Substitutions in a nanobody designed against RimM

The target was the ribosome maturation factor RimM from Actinomycetota, possibly a single domain of it. All structures and effects on binding described here were computed rather than measured.

Target sequence: MKLLEVARIGKAHGLKGEVSVHLISNVSERVESGSVLYLKDEREMLVKSSKQHKQHHLVLFEGVESRTAADALVGELLFGLPIDDSEIMWAHELIGSSVLDGDGTTIGEVVAIETNPASDLLVLKGGAMIPLTFVVEQKDRMILVDIPHGLLEEGTNED

Starting nanobody: QVQLQESGGGLVQPGGSLRLSCAASGFILDTVPSYWVRQAPEKGLEWVSTIEIGDGGTYYKDSVKGRFTVSRDNAKNTLYLQMNSLKPEDAAQYYCATLSSGIGFYRIYRGQGTQVTVSS

The two are predicted to dock like this:
Amino acid sequence: MKLLEVARIGKAHGLKGEVSVHLISNVSERVESGSVLYLKDEREMLVKSSKQHKQHHLVLFEGVESRTAADALVGELLFGLPIDDSEIMWAHELIGSSVLDGDGTTIGEVVAIETNPASDLLVLKGGAMIPLTFVVEQKDRMILVDIPHGLLEEGTNED
Amino acid sequence: QVQLQESGGGLVQPGGSLRLSCAASGFILDTVPSYWVRQAPEKGLEWVSTIEIGDGGTYYKDSVKGRFTVSRDNAKNTLYLQMNSLKPEDAAQYYCATLSSGIGFYRIYRGQGTQVTVSS
């Protein structure tokens, strides 16, 4: 199932099971009453009610009916179905892809993706690491990147 | 409503300055990596600058390093690109973008963009 990170559960609010929910993506409709969200283990979380409060939402989920139940959810990530398939980069398609620079020169093959708090990294054969935010286009097992000078220079250059 | 809205583009002479803004609504911008890309007519997308989550740092394309500064104002939930010493080759539609994570995939969100024109 194609599940996107859309929010993070902050803290419990009140005694009736409400939690604060902090949106991560630019899709606000995901937390409206009747919306279905998922936890990382893909367990369904039905939104019973939602009220916007500043930069957060106060959300009551089906089956979360006490402060104790709400506290158990603190810190969990919430996932939702993507609205459309545009701009999606599948990890299993990134791994094994050829990486090209802005001149069209092949610079390496992705062998892994490394989790990084700031920005996840493509790990190339040979050890070079490229943050995913440098990816300009992904298509047909090719990844076009645009990167700072010197990041991928070979160690044999003298200047 | 959750969206990215760029603004601050316009017409400027070579050597001039512009400040682009990208206002995020409905989510907290400092929860995802953010960056600027641009596209000149009949050309592909070009990465310009990245600002990482928290204190993770900033990165710039070599051709803009020293002239452009990316920043984020968390209180205003807004990403900025200060562009100084503008050149004709900087003329493009500028987009802010964010990178979201899913289970086994990543998704790029971009706004509608703002036009920067540099002419003498």

Numbering runs sequentially along each chain, without an antibody scheme. The starting nanobody leaned heavily on CDR3, whose backbone hydrogen-bonded to target L3 and E5 and to target E87, M89 and A91. In CDR1, F27 met target I24 and S25, while P33 and Y35 met target T133. The framework also took part: W47 lay against target F134, D146 and P148, and K61 formed a salt bridge with target D146. Each round modified the reference, meaning the best design so far, and was compared with it.

Round 1. P33T/L99M/Y106H altered three contacting residues. P33 had touched target S119 and T133, and L99 target L132 and T133. Y106 had nestled among target L94, I113 and L132, hydrogen-bonding to D120. Following these substitutions, predicted binding was greatly reduced, and the reference stood. No reliable complex emerged. Histidine may have filled the tyrosine's hydrophobic site poorly, but its effect was not isolated.

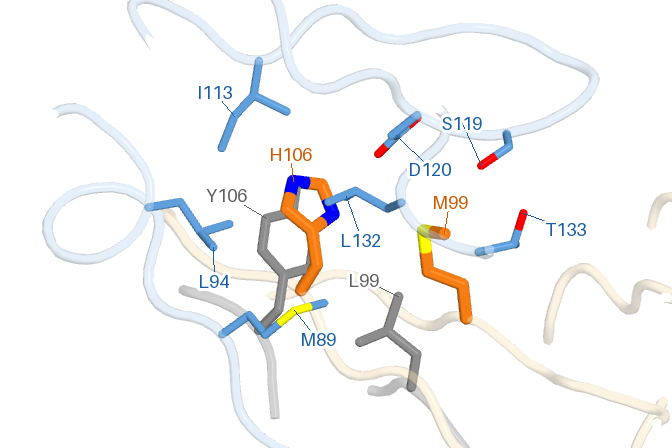
Y106H and L99M near target L94, I113, D120 and L132, with old side chains gray, new ones orange and target residues blue. In every panel, a dashed line is a polar contact in that particular model; the text counts only contacts that most of the models share.

Round 2. Y59W/L99F/S100W enlarged three side chains. Y59 had lacked a steady partner, L99 had met target L132 and T133, and S100 had grazed target L4 and S25. Engineered into the reference, the set sharply loosened modelled binding and was dropped. The nanobody could not be placed with confidence, perhaps because of the added bulk.

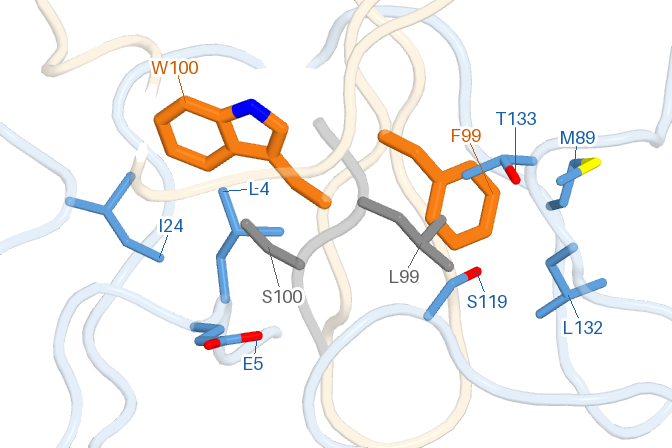
L99F and S100W with target L4, I24, L132 and T133.

Round 3. In I28T/I103P/F105A, I28 had only brushed the target. I103 had contacted target L3, K40 and F79, and F105 target K2 to L4, P82, I88 and W90. Introducing these brought no real shift in predicted binding, so the reference stayed. T28 and P103 had no steady contacts, A105 kept only target W90, and binder Y106 gained packing against target M89. The grip on the target's N-terminus therefore seemed dispensable.

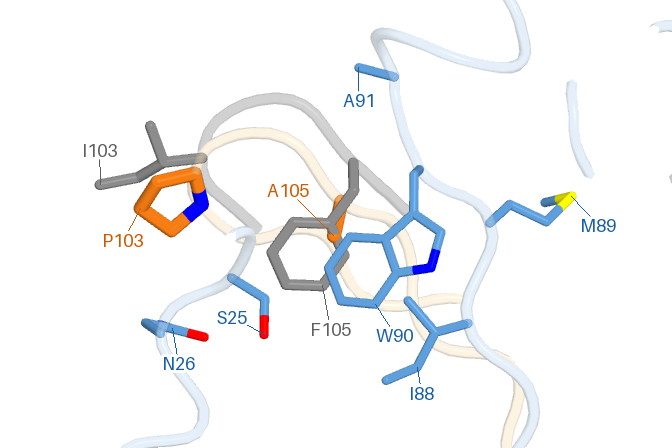
F105A and I103P near target I88, M89 and W90, with the old binder laid onto the new pose.

Round 4. F27V/P33T/Y106R changed the residues facing target I24 and S25, target S119 and T133, and the target's L94, I113 and L132 site, respectively. The computed verdict on binding was strongly unfavorable, and the set was discarded. No dependable pose was found. Burying arginine's charge could be costly, although P33T, shared with round 1, was also a suspect.

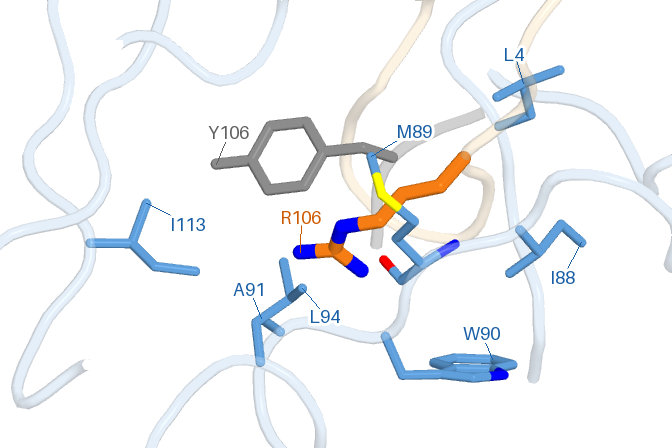
Y106R laid onto the earlier pose, near target M89, L94 and I113.

Round 5. F105Y added a hydroxyl to the ring lying between the target's N-terminus and its P82, I88 and W90. The predicted consequence for complex formation was essentially no difference, and the reference was retained. Y105 kept target I88 and W90 while several N-terminal contacts fell away, again suggesting that those mattered little.

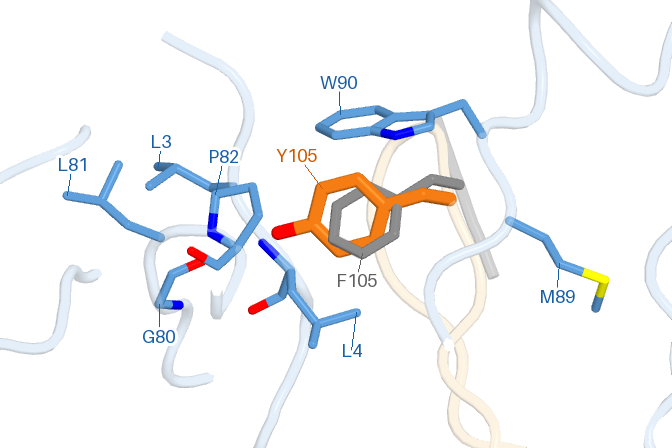
F105Y with target L3, L4, P82 and W90.

Round 6. In F27Y/S101G/I103T, F27 had rested on target I24 and S25, while S101 and I103 had made backbone hydrogen bonds to target E5 and L3. The combination was likely a major setback for predicted binding and was not kept. It gave no trustworthy pose. The old contacts did not explain this, since round 3 had shed both bonds harmlessly.

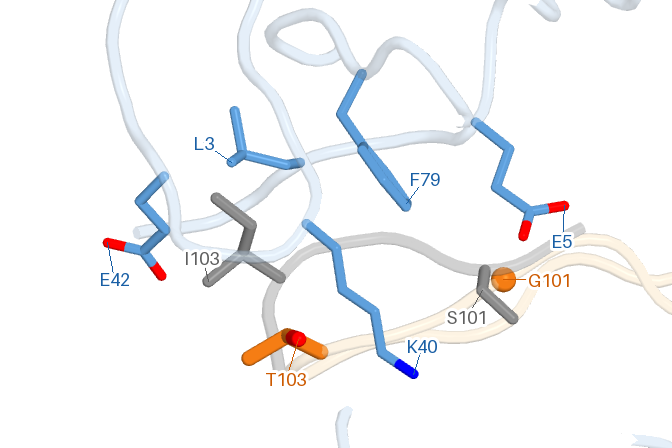
I103T and S101G with target L3, E5, K40 and F79.

Round 7. I28E/Y106H/Y109A replaced two residues at the fringe of the interface, along with the tyrosine bonded to target D120. After these changes, modelled binding fell steeply, leaving the reference in place. No convincing complex formed. Every set replacing Y106 had now fared this way, which implicated the tyrosine without proving its role.

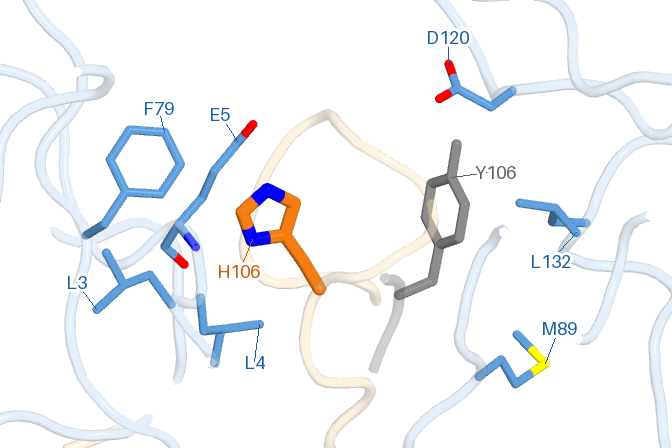
Y106H laid onto the earlier pose, near target M89, D120 and L132.

Round 8. G102Y/F105Y/I108V lay wholly in CDR3. G102 had skimmed target L3 to E5, F105 had spanned the target's N-terminus, I88 and W90, and I108 had touched target M89. Built into the reference, the trio tightened predicted binding and became the new reference. The pose shifted: Y102 grazed target I24, Y105 met target L4, I88 and W90, and V108 kept its backbone bond to target E87 but released M89. Binder Y106 picked up target M89, and binder E52 reached target S119. Since F105Y alone had been neutral, the gain probably needed at least one of the other two.

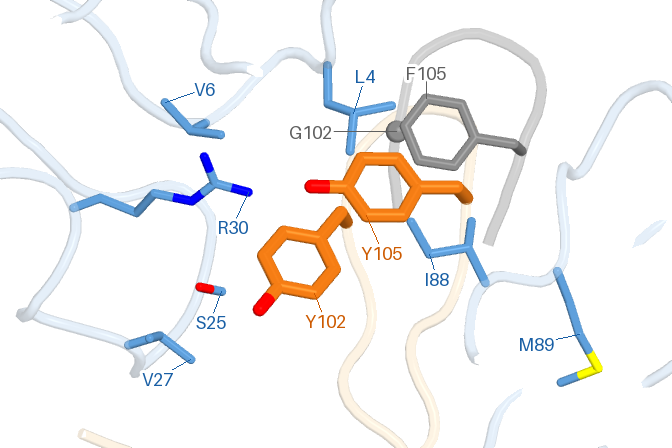
F105Y and G102Y with target L4, S25, V27 and I88.

Round 9. In G104R/R107H/Y109S, G104 had made a backbone bond to target A91, R107 had lain against target I88 near the like-charged R30, and Y109 had no steady partner. Introducing the set produced a large decline in expected binding, and it was abandoned. Without a reliable pose, the cause could not be assigned.

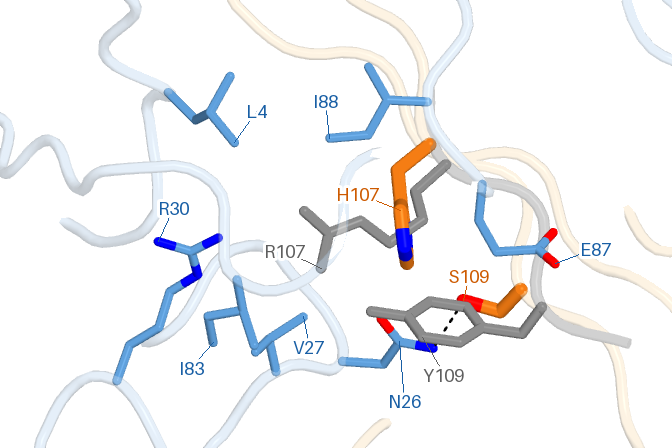
R107H and Y109S with target R30, E87 and I88.

Round 10. I53A/G104F/Y109R changed I53, which had touched target A118, the glycine bonded to target A91, and the unengaged Y109. The predicted effect on binding was judged favorable, and this became the reference. In another shifted pose, A53 gained a backbone bond to target A118, F104 added contacts with target N26 and W90, and R109 formed a salt bridge with target E29. Binder Y102 now reached target E29 and E32. Charge pairing, aromatic packing and a closer backbone approach could each have contributed.

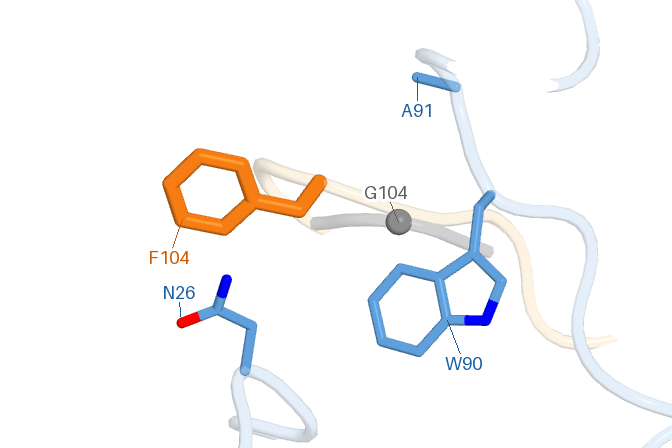
G104F with target N26, W90 and A91.

Round 11. A53L/Y102G/F104Y replaced the partners of target A118, of target E29 and E32, and of target N26 and W90, respectively. For complex formation, the computed consequence was a loss, so the reference held. L53 preserved its contacts, but G102 had none, and Y104 kept only the backbone bond to target A91. Lost packing by both rings was a plausible cause.

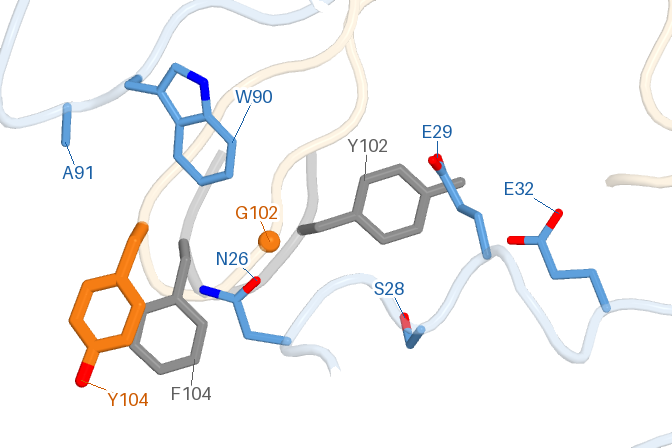
F104Y and Y102G with target N26, E29, E32 and W90.

Round 12. V108H replaced a valine whose backbone had bonded to target E87. It was predicted to be a severe setback and was rejected. H108 kept that bond and pressed against target E87 and M89, while binder R107 lost its packing on E87 and binder T50 its hydrogen bond to target T133. The larger ring may have nudged the interface out of alignment, showing how added local contact can carry costs elsewhere.

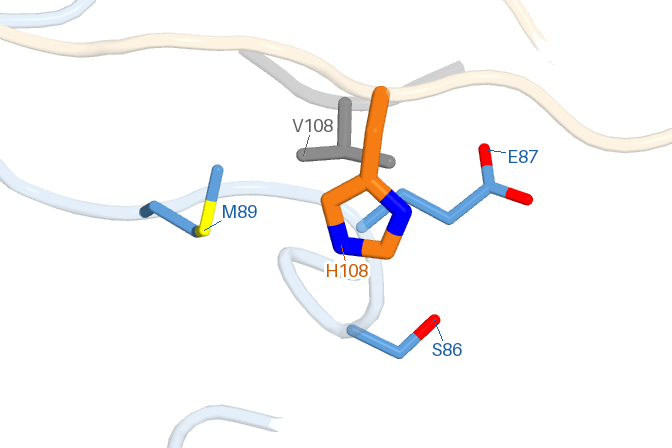
V108H with target S86, E87 and M89.

Round 13. I103P exchanged a residue that had only glanced off target Q52. Following it, predicted binding was essentially unaltered, and the reference kept isoleucine. P103 lightly touched target S28, and binder F104 lost target N26. This position apparently contributed little, and the loop could accommodate proline's restricted backbone.

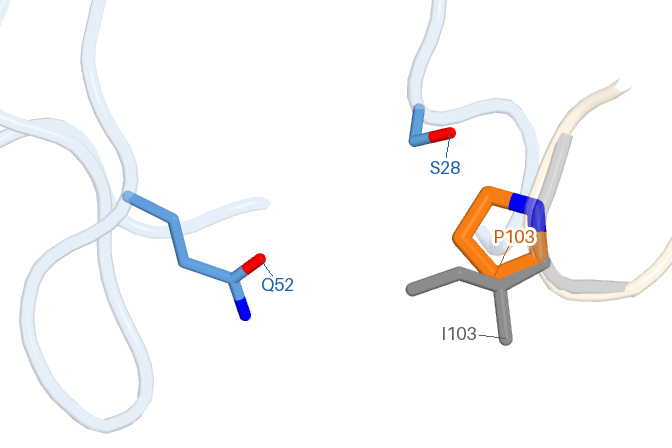
I103P with target S28 and Q52.

Round 14. T50E changed a CDR2 threonine that had sat against target T133 and hydrogen-bonded to it. Placed in the reference, it drastically loosened modelled binding and was set aside. No credible pose remained. A longer, charged side chain probably could not fit where the small hydroxyl-bearing one had.

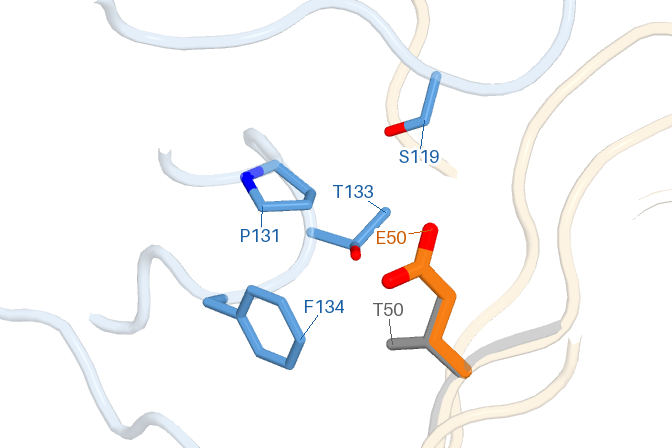
T50E laid onto the earlier pose, near target S119, P131, T133 and F134.

Round 15. Y102G/F104Y/V108T altered the ring on target E29 and E32, the ring on target N26 and W90, and the valine beside target E87. What came of it was a steep decline in predicted binding, and the reference remained. G102 lost its contacts, Y104 retained target N26 and A91, and T108 kept its backbone bond. Binder Y105 lost hydrogen bonds to target S28 and E29. As in round 11, removing Y102 may have unsettled its neighbors; a polar residue at 108 may have added to the cost.

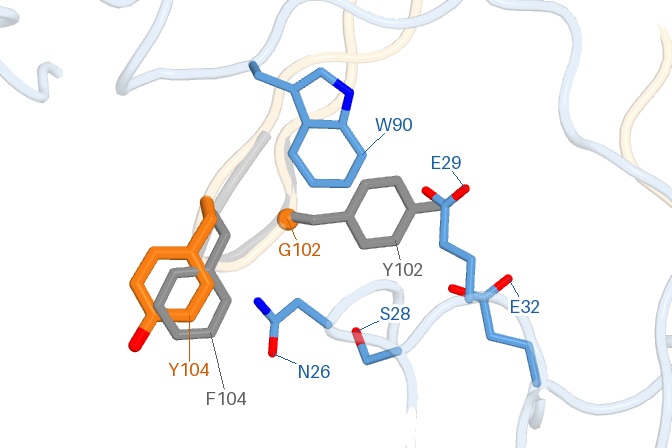
F104Y and Y102G with target N26, S28, E29, E32 and W90.

Round 16. S101N lengthened a residue that had scarcely reached target D120. Its computed effect on binding was favorable, and it was carried forward as the reference. N101 hydrogen-bonded to target D120, and binder V108 settled against target E87, although binder P33 and F104 lost target S119 and W90, respectively. The amide likely spanned a gap that serine could not.

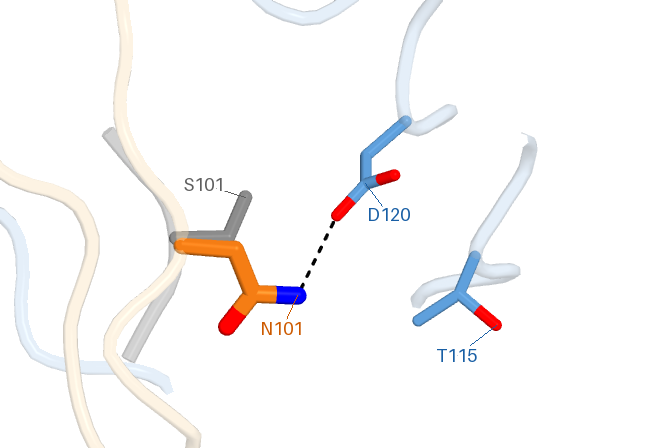
S101N with target T115 and D120.

Round 17. In D30S/Y102L/V108I, D30 had no steady partner, Y102 had engaged target E29 and E32, and V108 had rested on target E87. The predicted consequence for complex formation was a large loss, and the set was not adopted. S30 stayed unengaged, L102 merely brushed target E29, and I108 reached target M89. Leucine's inability to hydrogen-bond to target E32 through its side chain, extra bulk at 108, or both could have been responsible.

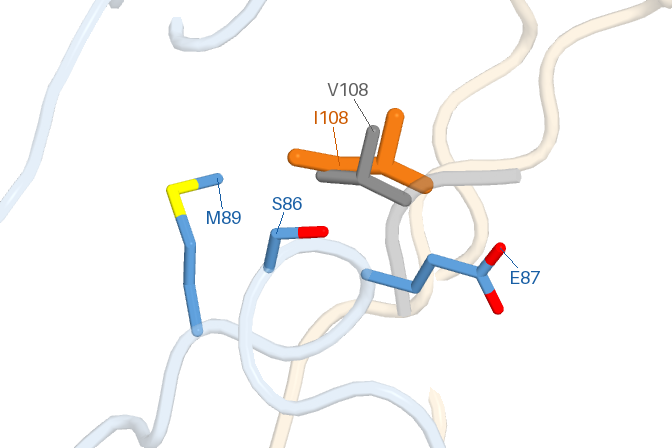
V108I with target S86, E87 and M89.

The best design overall came from round 16. It carried I53A/S101N/G102Y/G104F/F105Y/I108V/Y109R and was predicted to bind far better than the start, with a confidently modelled interface.

Final nanobody: QVQLQESGGGLVQPGGSLRLSCAASGFILDTVPSYWVRQAPEKGLEWVSTIEAGDGGTYYKDSVKGRFTVSRDNAKNTLYLQMNSLKPEDAAQYYCATLSNYIFYYRVRRGQGTQVTVSS

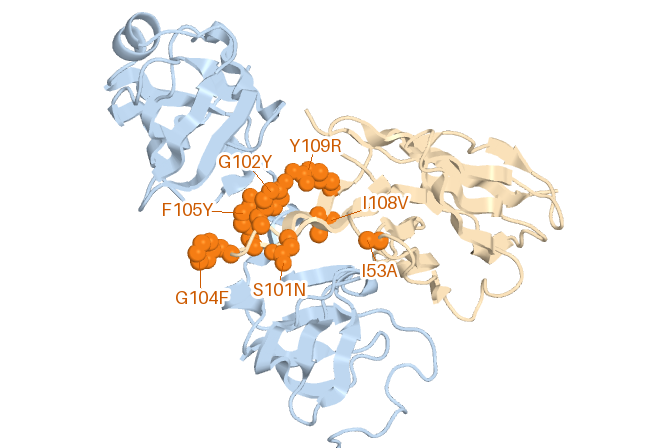
The final complex, with the target pale blue, the binder pale orange and side chains that differ from the start as orange spheres.

Against this target, the predictions favored a CDR3 whose backbone at 104, 106 and 108 paired with target A91, M89 and E87. Along it, they favored phenylalanine at 104, tyrosine at 105 beside target E29, I88 and W90, tyrosine at 106 in the hydrophobic site, and compact valine at 108. The target's acidic residues suited hydrogen-bond donors and positive charges: binder N101 for D120, Y102 for E32, and R107 and R109 for E29, with R107 also reaching E87. Outside CDR3, small T50 and A53 fitted target T133 and A118, while framework W47 and K61 held the region around target D146.

The predictions argued most directly against glutamate at 50 and histidine at 108. They also disfavored replacing Y102 or Y106, although that evidence came only from combined substitutions. Position 103 tolerated proline, and contacts with the target's N-terminus did not appear worth preserving.